# Tuning a nanobody against a DUF4440 domain-containing protein

The target is a DUF4440 domain-containing protein from Kurthia.

Target sequence: MMQIYDLEMRLQDYVYDEFDQMMDEDFIEFGTIGTQYTKQDQLNAIGKESPPTERFFRVEDYEERFVDESVILVTYKTTNILTKQQALRSSIWRKKEKDWKLFFHQGTLIK

Starting nanobody, numbered sequentially along the chain: DVQLQASGGGSVQAGGSLRLSCVASQNLDEFLSIGWYRQVPGSQRERVALIIRERIRYAGSVEGRFTISRDNAKNSIYLQMNNLKPEDSAVYYCRAVGTGDYWGQGTQVTVSS

Predicted complex (target, then binder):
């Protein structure tokens, strides 16, 4: 049973309040060209907005691996439907109190 | 130390088209989002179009008429504006957000009826 799939897919909607709720305060992302981003960087980039947008990604090879009871490693491949650009992605989620929080994300472009 | 240089504004009659350009001083992949905003004097800047990662969002008032795009090889962001209306008249600003928050100097668009 995949426990994080819906949360990981909802991140792809880039909705401010959902991102704010789902991201750990210590969240870090490594961008595809080596830049490090924080939670606040993500929220600033998203900005508040009215409706969610349509998804433009196809997801394949999704896997969850429990590192322990409160830490999950997620891996998958995305294909942008419009540009055909593919990326391998990894996320680390950790459980804080009752909620899973996104702790780390990295995307690596496939050439 | 990011610089954004906007251009392509001008005057057109209603129904006309304009293409705005914005050249960044660095690779666009260094940003989490890039977009276009506009401002009428006395009002707040409003978001017109945004690319965040590979998603594109438009303000409802311009959807179907405006198209944002990017050319990474030229470090350039574009806004193609078709079927322009007088209410589209504004100063248009490009914006890039990553570890910092950067704005271009703006370019005036004037649409006459």
């Amino acid at each position: 049973m995949m426990q994080i799939y819906d949360l990981e897919m909802r991140l792809q909607d880039y909705v401010y309040d959902e991102f704010d709720q789902m991201m750990d305060e210590d969240f870090i992302e490594f961008g595809t060209i080596g830049t490090q981003y924080t939670k606040q960087d993500q929220l600033n980039a998203i900005g508040k907005e009215s409706p969610p947008t349509e998804r433009f990604f196809r997801v394949e090879d999704y896997e969850e691996r429990f590192v322990d009871e409160s830490v999950i490693l997620v891996t998958y491949k995305t294909t942008n439907i419009l540009t055909k650009q593919q990326a391998l992605r990894s996320s680390i989620w950790r459980k804080k109190e009752k909620d899973w929080k996104l702790f780390f994300h990295q995307g690596t472009l496939i050439k | 130390d990011v610089q954004l240089q906007a251009s392509g504004g001008g005057s057109v009659q209603a129904g006309g088209s304009l293409r705005l350009s914005c050249v960044a001083s660095q690779n666009l992949d260094e940003f989490l989002s890039i977009g276009w905003y506009r401002q009428v004097p006395g009002s707040q800047r409003e978001r017109v179009a945004l690319i965040i990662r590979e998603r594109i969002r438009y303000a409802g008032s311009v959807e179907g008429r405006f198209t944002i795009s990017r050319d990474n090889a030229k470090n350039s962001i574009y806004l193609q504006m078709n079927n322009l209306k007088p209410e589209d008249s504004a100063v248009y600003y490009c914006r890039a957000v990553g570890t910092g928050d950067y704005w271009g100097q703006g370019t005036q668009v004037t649409v006459s009826s």

Every structure and every statement about binding here comes from computation rather than experiment.

## CDR2 and the contacts around target Ala45

The first mutant is E54S, in CDR2. Binder Glu54 rests against target Phe57 and hydrogen-bonds to Asn80. All told, the mutant is predicted to bind about as well as the starting design. Serine loses the hydrogen bond but touches target Phe56 and Phe57, so the bond seems dispensable. Glu54 stays.

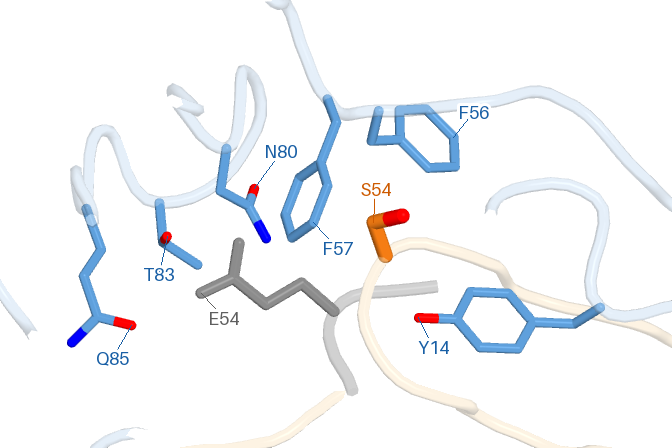
Close-up of E54S, with the old side chain in gray, the new one in orange, and target residues including Phe56, Phe57 and Asn80 in blue. Each close-up shows one of several predicted models, with close polar atoms joined by dashes; the text goes by what most predictions agree on, which may be fewer bonds.

Next is R55H+I56S+G98H. Binder Arg55 forms a salt bridge with target Asp13 and hydrogen-bonds to the target backbone at Gln12 and Glu54, while binder Ile56 and Gly98 only graze the surface. Computationally, this mutant binds far less favorably than the starting design. It has no reliable modelled placement, so the damage cannot be traced to any one replacement.

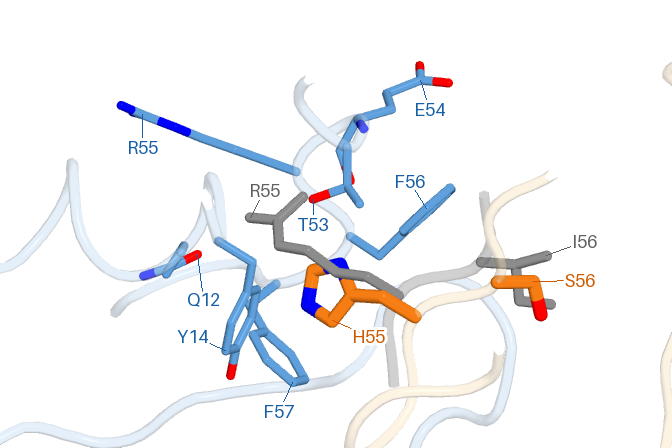
R55H and I56S near target Gln12, Tyr14 and Thr53 through Phe57.

S33G removes a CDR1 side chain that touches target Ala45 and hydrogen-bonds to its backbone. With S33G in place, predicted binding is about the same. Glycine makes no steady contact, though binder Arg57 gains a hydrogen bond to the backbone of target Pro51. The hydroxyl looks optional, but Ser33 is retained.

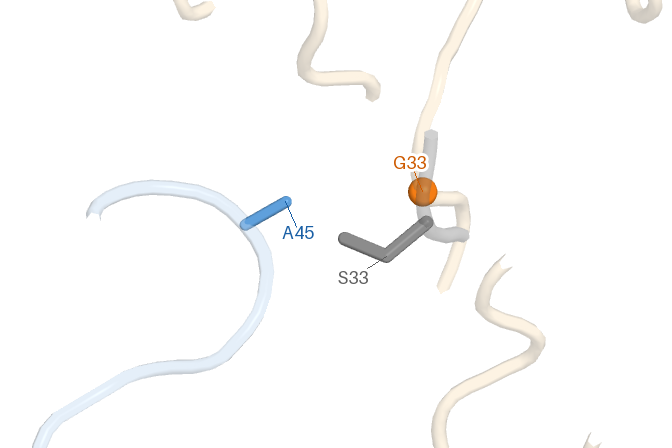
S33G beside target Ala45.

V97E changes a CDR3 valine that lies against target Asn44 and Ala45. With V97E introduced, predicted affinity falls. No dependable complex emerges, but partly burying a charge where a nonpolar group sat would plausibly be costly.

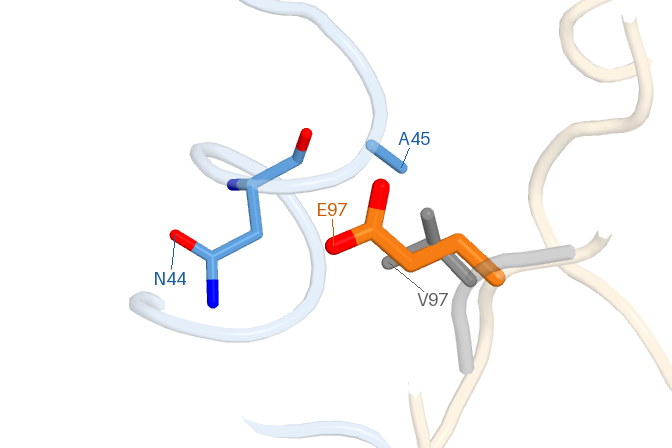
V97E beside target Asn44 and Ala45.

V97Y puts an aromatic ring at the same contact. The mutant's modelled engagement with the target fades sharply. Its placement is again uncertain. Together, the two replacements suggest that this spot suits a compact, nonpolar side chain.

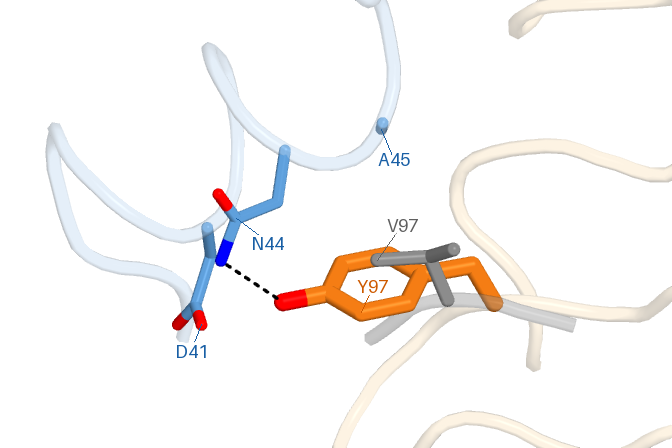
V97Y with target Asp41, Asn44 and Ala45.

E54T revisits the binder glutamate that meets target Phe57 and Asn80. Its computed affinity seems the same as that of the best design so far, still the starting sequence. Threonine keeps only the Phe57 contact, again suggesting that the carboxylate adds little. It is not carried forward.

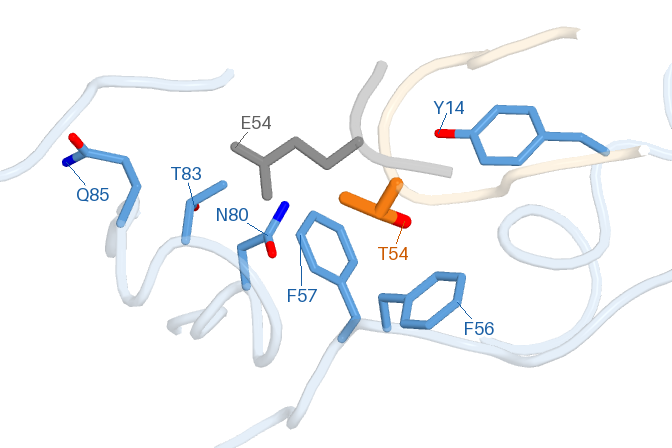
E54T near target Phe56, Phe57 and Asn80.

R53P replaces a binder arginine that leans on and hydrogen-bonds to target Tyr14 and pairs with Glu29. All told, predicted binding is hardly different, and Arg53 stays. Proline still touches Tyr14 and bonds to it through the backbone, while the salt bridge disappears and binder Ile52 loses touch with target Ala45 and Ile46. Holding Tyr14 may matter more than the charge pair.

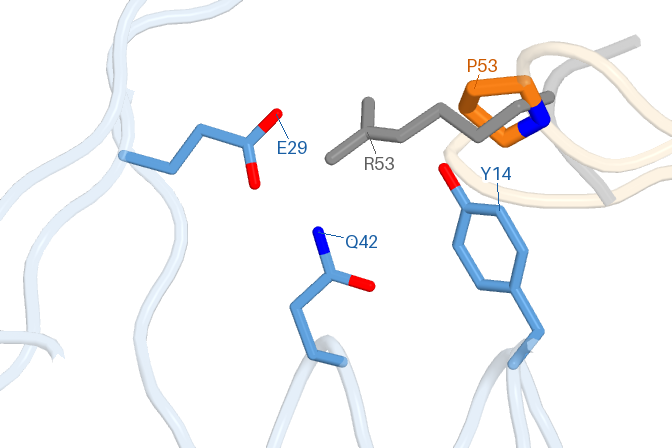
R53P with target Tyr14, Glu29 and Gln42.

R95Y alters a CDR3 arginine that just brushes target Asn44. Computationally, the mutant binds much less favorably than the best design so far. There is no trustworthy bound structure, and so faint an original contact does not explain the loss.

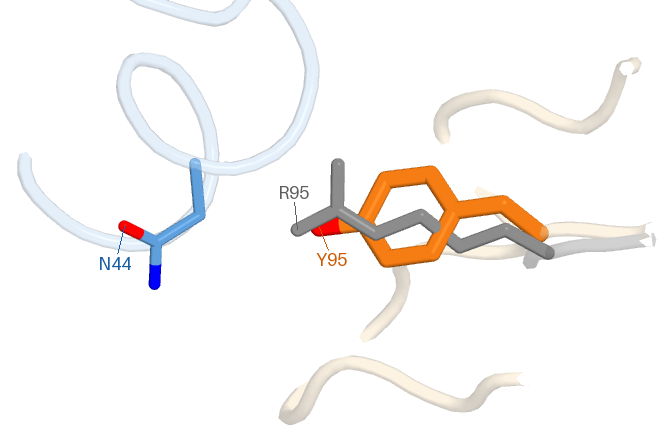
R95Y beside target Asn44.

E54A+R57W changes binder Glu54, at target Phe57 and Asn80, together with binder Arg57, which touches target Tyr14 and Thr53 and hydrogen-bonds to the backbone of Asp13 and Tyr14. With both in place, the nanobody is predicted to bind far better, making this the best design so far.

Binder Ala54 keeps the Phe57 contact and forms a backbone-to-backbone hydrogen bond with target Phe56. Binder Trp57 lies against target Pro52 and hydrogen-bonds to Ser50. A small residue may let the backbones approach, and aromatic rings often sit well on proline, but neither replacement can be credited alone.

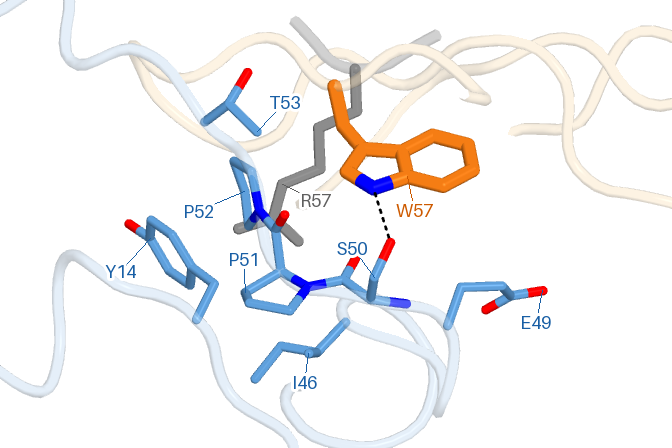
R57W with target Tyr14, Ile46 and Glu49 through Thr53.

On this new background, S33F enlarges the binder serine that bonds to the backbone of target Ala45. With S33F introduced, expected affinity falls steeply. The model finds no convincing placement. Since glycine is tolerated here, crowding is a likelier cause than the missing hydroxyl.

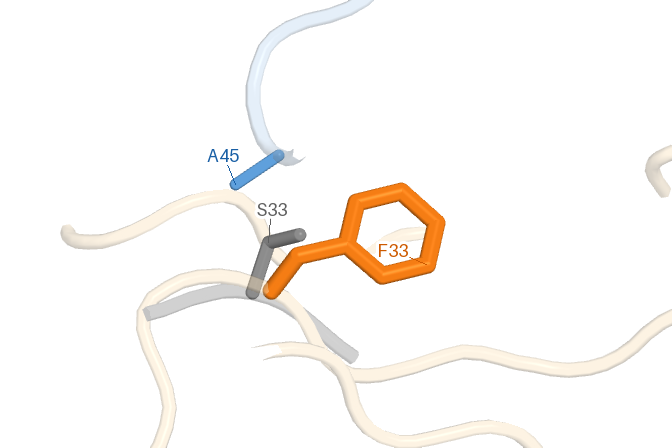
S33F beside target Ala45.

## CDR2 along target Pro52 to Phe57

L32F+A54N+R55K changes binder Leu32, nestled among target Tyr37, Asp41, Gln42 and Ala45, along with the alanine bonded to target Phe56 and the arginine paired with target Asp13. Predicted engagement fades greatly. Extra bulk at binder position 32 or 54 could be responsible, but without a reliable complex that is a guess.

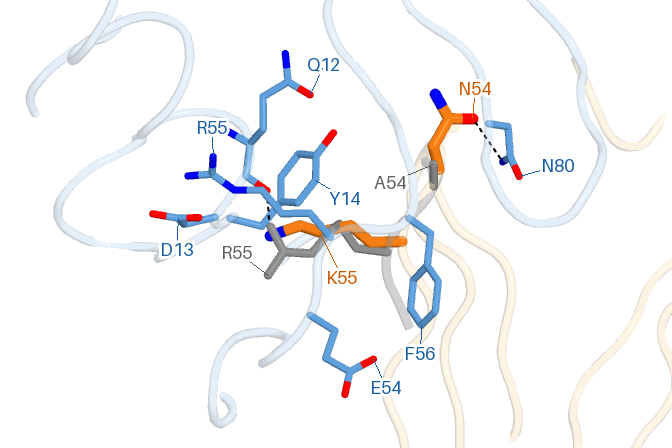
R55K and A54N near target Asp13, Tyr14, Phe56 and Asn80.

R55T changes that arginine alone. Besides its salt bridge, it hydrogen-bonds to the target backbone at Gln12, Pro52 and Glu54, and sits close to the target's own Arg55. The mutant's computed affinity is higher, and it becomes the best design so far.

Threonine gives up those polar bonds and simply rests against target Tyr14 and Pro52. Relief from like-charge repulsion, and from immobilizing a long side chain, may outweigh what is lost.

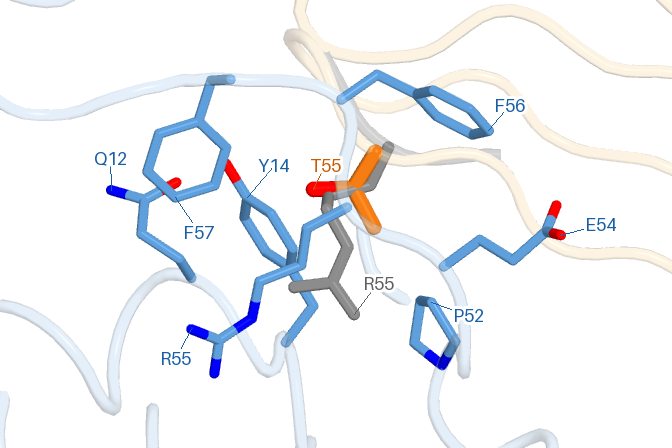
R55T with target Tyr14, Pro52 and Arg55.

A54V enlarges the binder alanine, which now touches target Phe57 and Asn80 while bonding to the Phe56 backbone. All told, the mutant is predicted to bind more weakly. Valine keeps these contacts and also presses on Phe56, but binder Ile56 loses target Leu82. The added bulk may nudge the loop, although similarly shaped threonine is neutral against glutamate in the starting design.

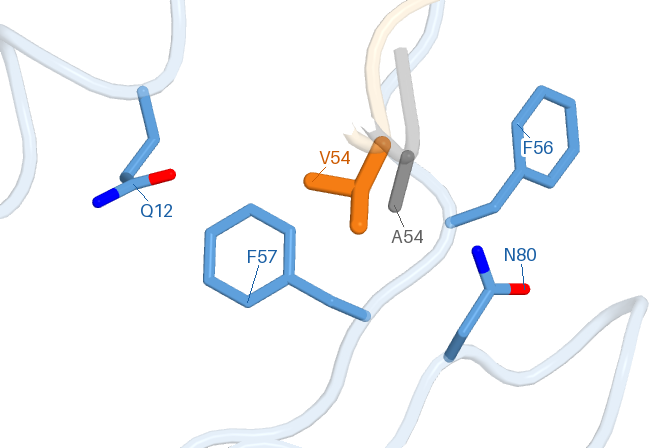
A54V near target Phe56, Phe57 and Asn80.

## The loops facing target Tyr37 and Tyr14

F31S+I52V+T99K spans all three loops. Binder Phe31 skims target Tyr37, binder Thr99 rests on it, and binder Ile52 meets target Tyr14, Ala45 and Ile46. Computationally, the mutant binds far less favorably than the best design so far.

The new serine hydrogen-bonds to target Glu29, and the lysine forms a salt bridge with target Asp41. However, valine reaches only Tyr14, and binder Glu30 and Leu32 both lose Tyr37. The new polar contacts apparently cannot make up for the disturbed fit.

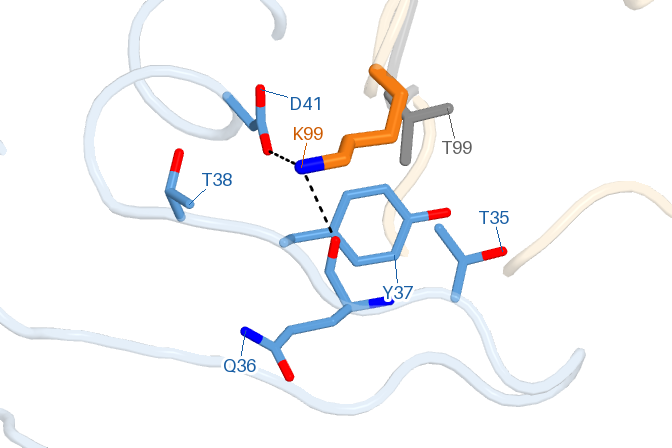
T99K with target Thr35, Gln36, Tyr37 and Asp41.

In D29S+G98R, binder Asp29 starts against target Ile33, and binder Gly98 at the fringe of target Tyr37 and Asp41. With both replacements in place, modelled binding is far worse. Neither new side chain makes much contact, and binder Trp57 loses its bond to the target Ser50 backbone, though other hydrogen bonds appear. These shifts do not readily explain so large a drop.

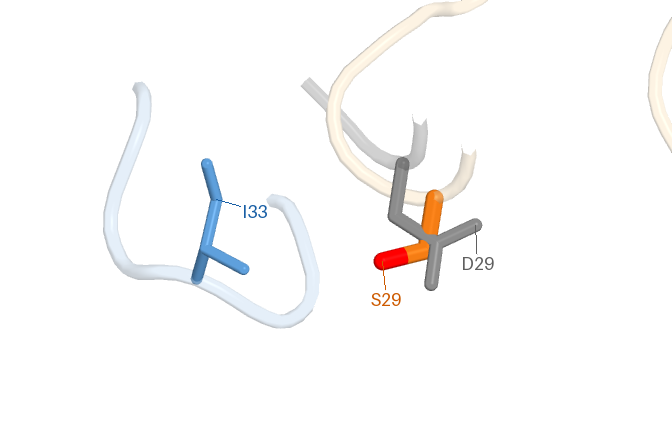
D29S beside target Ile33.

E30L+L32P+T55S replaces binder Glu30, which touches target Ile33 and bonds through its backbone to Tyr37, plus the leucine between target Tyr37 and Ala45 and the threonine on target Tyr14 and Pro52. With these introduced, predicted affinity falls a long way.

Binder Leu30 and Ser55 largely keep their predecessors' contacts, but Pro32 retains only target Tyr37, losing Asp41, Gln42 and Ala45. Proline is therefore the natural suspect, though it is not tested alone.

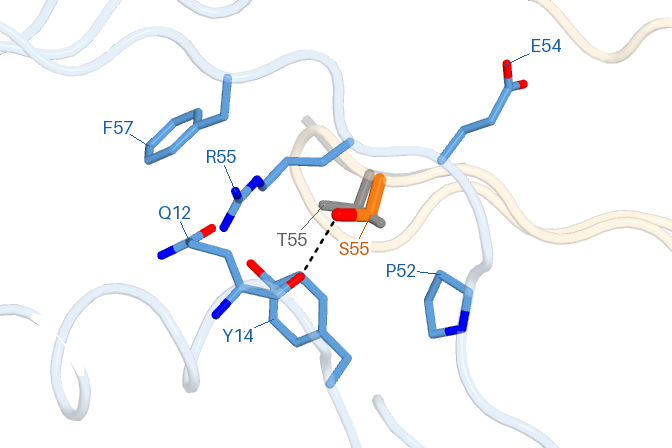
T55S near target Gln12, Tyr14 and Pro52.

I52L moves the branch point of the binder side chain lying on target Tyr14, Ala45 and Ile46. Modelled engagement intensifies, and this becomes the best design so far.

Leucine touches the same residues. Elsewhere, binder Ile56 gains a backbone-to-backbone bond with target Thr53, and binder Asp29 and Arg53 hydrogen-bond to target Gln85 and Gln42, respectively. The different shape may let the surrounding loops settle better.

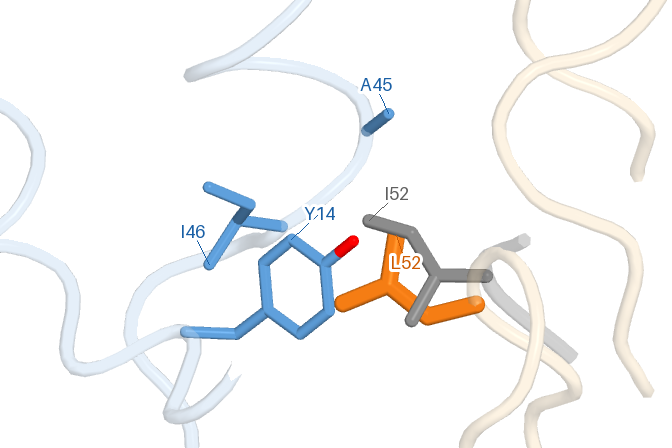
I52L with target Tyr14, Ala45 and Ile46.

## The CDR2 backbone pairing and the CDR1 surface

A54E+T55R restores two starting residues, replacing the alanine bonded to target Phe56 and the threonine touching target Tyr14, Pro52 and Arg55. Predicted affinity appears far lower than that of the best design so far.

The salt bridge to target Asp13 returns, but so does the like-charge encounter with target Arg55. Backbone pairing with target Thr53, Glu54 and Phe56 is lost, suggesting that these long, charged side chains together obstruct close approach.

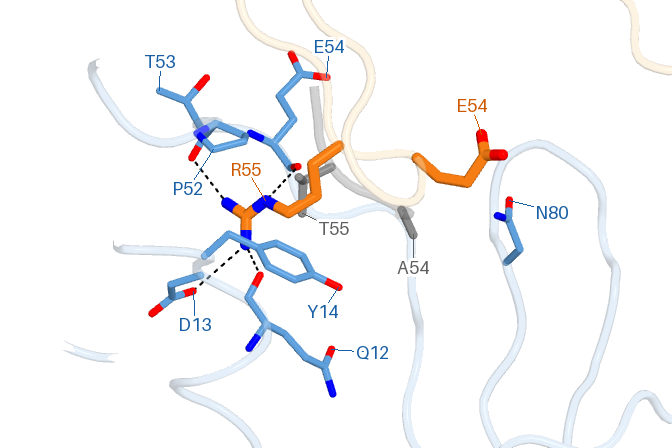
T55R and A54E near target Asp13, Tyr14, Thr53, Glu54 and Asn80.

E30R+L32I+Y58K changes the binder glutamate at target Ile33 and Tyr37, the leucine between target Tyr37 and Ala45, and a tyrosine that scarcely reaches target Glu54. All told, the mutant is predicted to bind more strongly, and all three replacements are kept.

Binder Arg30 adds contact with target Thr35, Ile32 preserves leucine's contacts, and Lys58 forms a salt bridge with target Glu54. That charge pair is an appealing explanation, but the contributions cannot be separated.

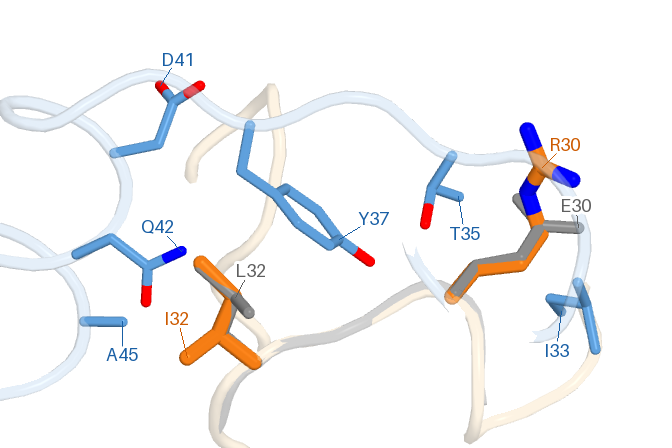
L32I and E30R with target Ile33, Thr35, Tyr37, Asp41, Gln42 and Ala45.

## The whole interface

The best design overall carries E30R+L32I+I52L+E54A+R55T+R57W+Y58K. Its interface is confidently modelled, and it is predicted to bind far better than the start.

Final sequence: DVQLQASGGGSVQAGGSLRLSCVASQNLDRFISIGWYRQVPGSQRERVALILRATIWKAGSVEGRFTISRDNAKNSIYLQMNNLKPEDSAVYYCRAVGTGDYWGQGTQVTVSS

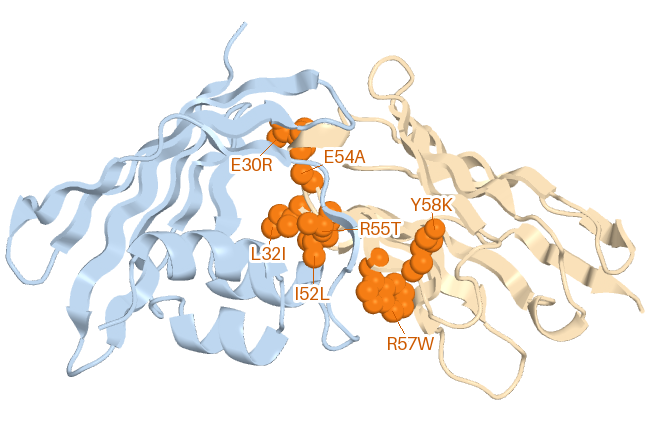
The final complex, with the target in pale blue, the binder in pale orange, and side chains that differ from the start as orange spheres.

The predictions favor a CDR2 that pairs its backbone with target Thr53, Glu54 and Phe56. That goes with leucine at binder position 52 against target Tyr14 and Ile46, a small alanine at 54 and a compact, neutral threonine at 55. Binder Trp57 on target Pro52 and binder Lys58 beside target Glu54 also belong to the favored set, though each is tested only in combination.

Along the target surface from Tyr37 to Ala45, they favor leucine or isoleucine at binder position 32, a small residue at 33 and valine at 97, with the backbone of position 30 holding target Tyr37. They argue against bulk at binder position 33, tyrosine at 95, glutamate or tyrosine at 97, and arginine at 55, where it faces the target's own arginine. In these models, an extra salt bridge does not pay if it costs close fit or backbone pairing.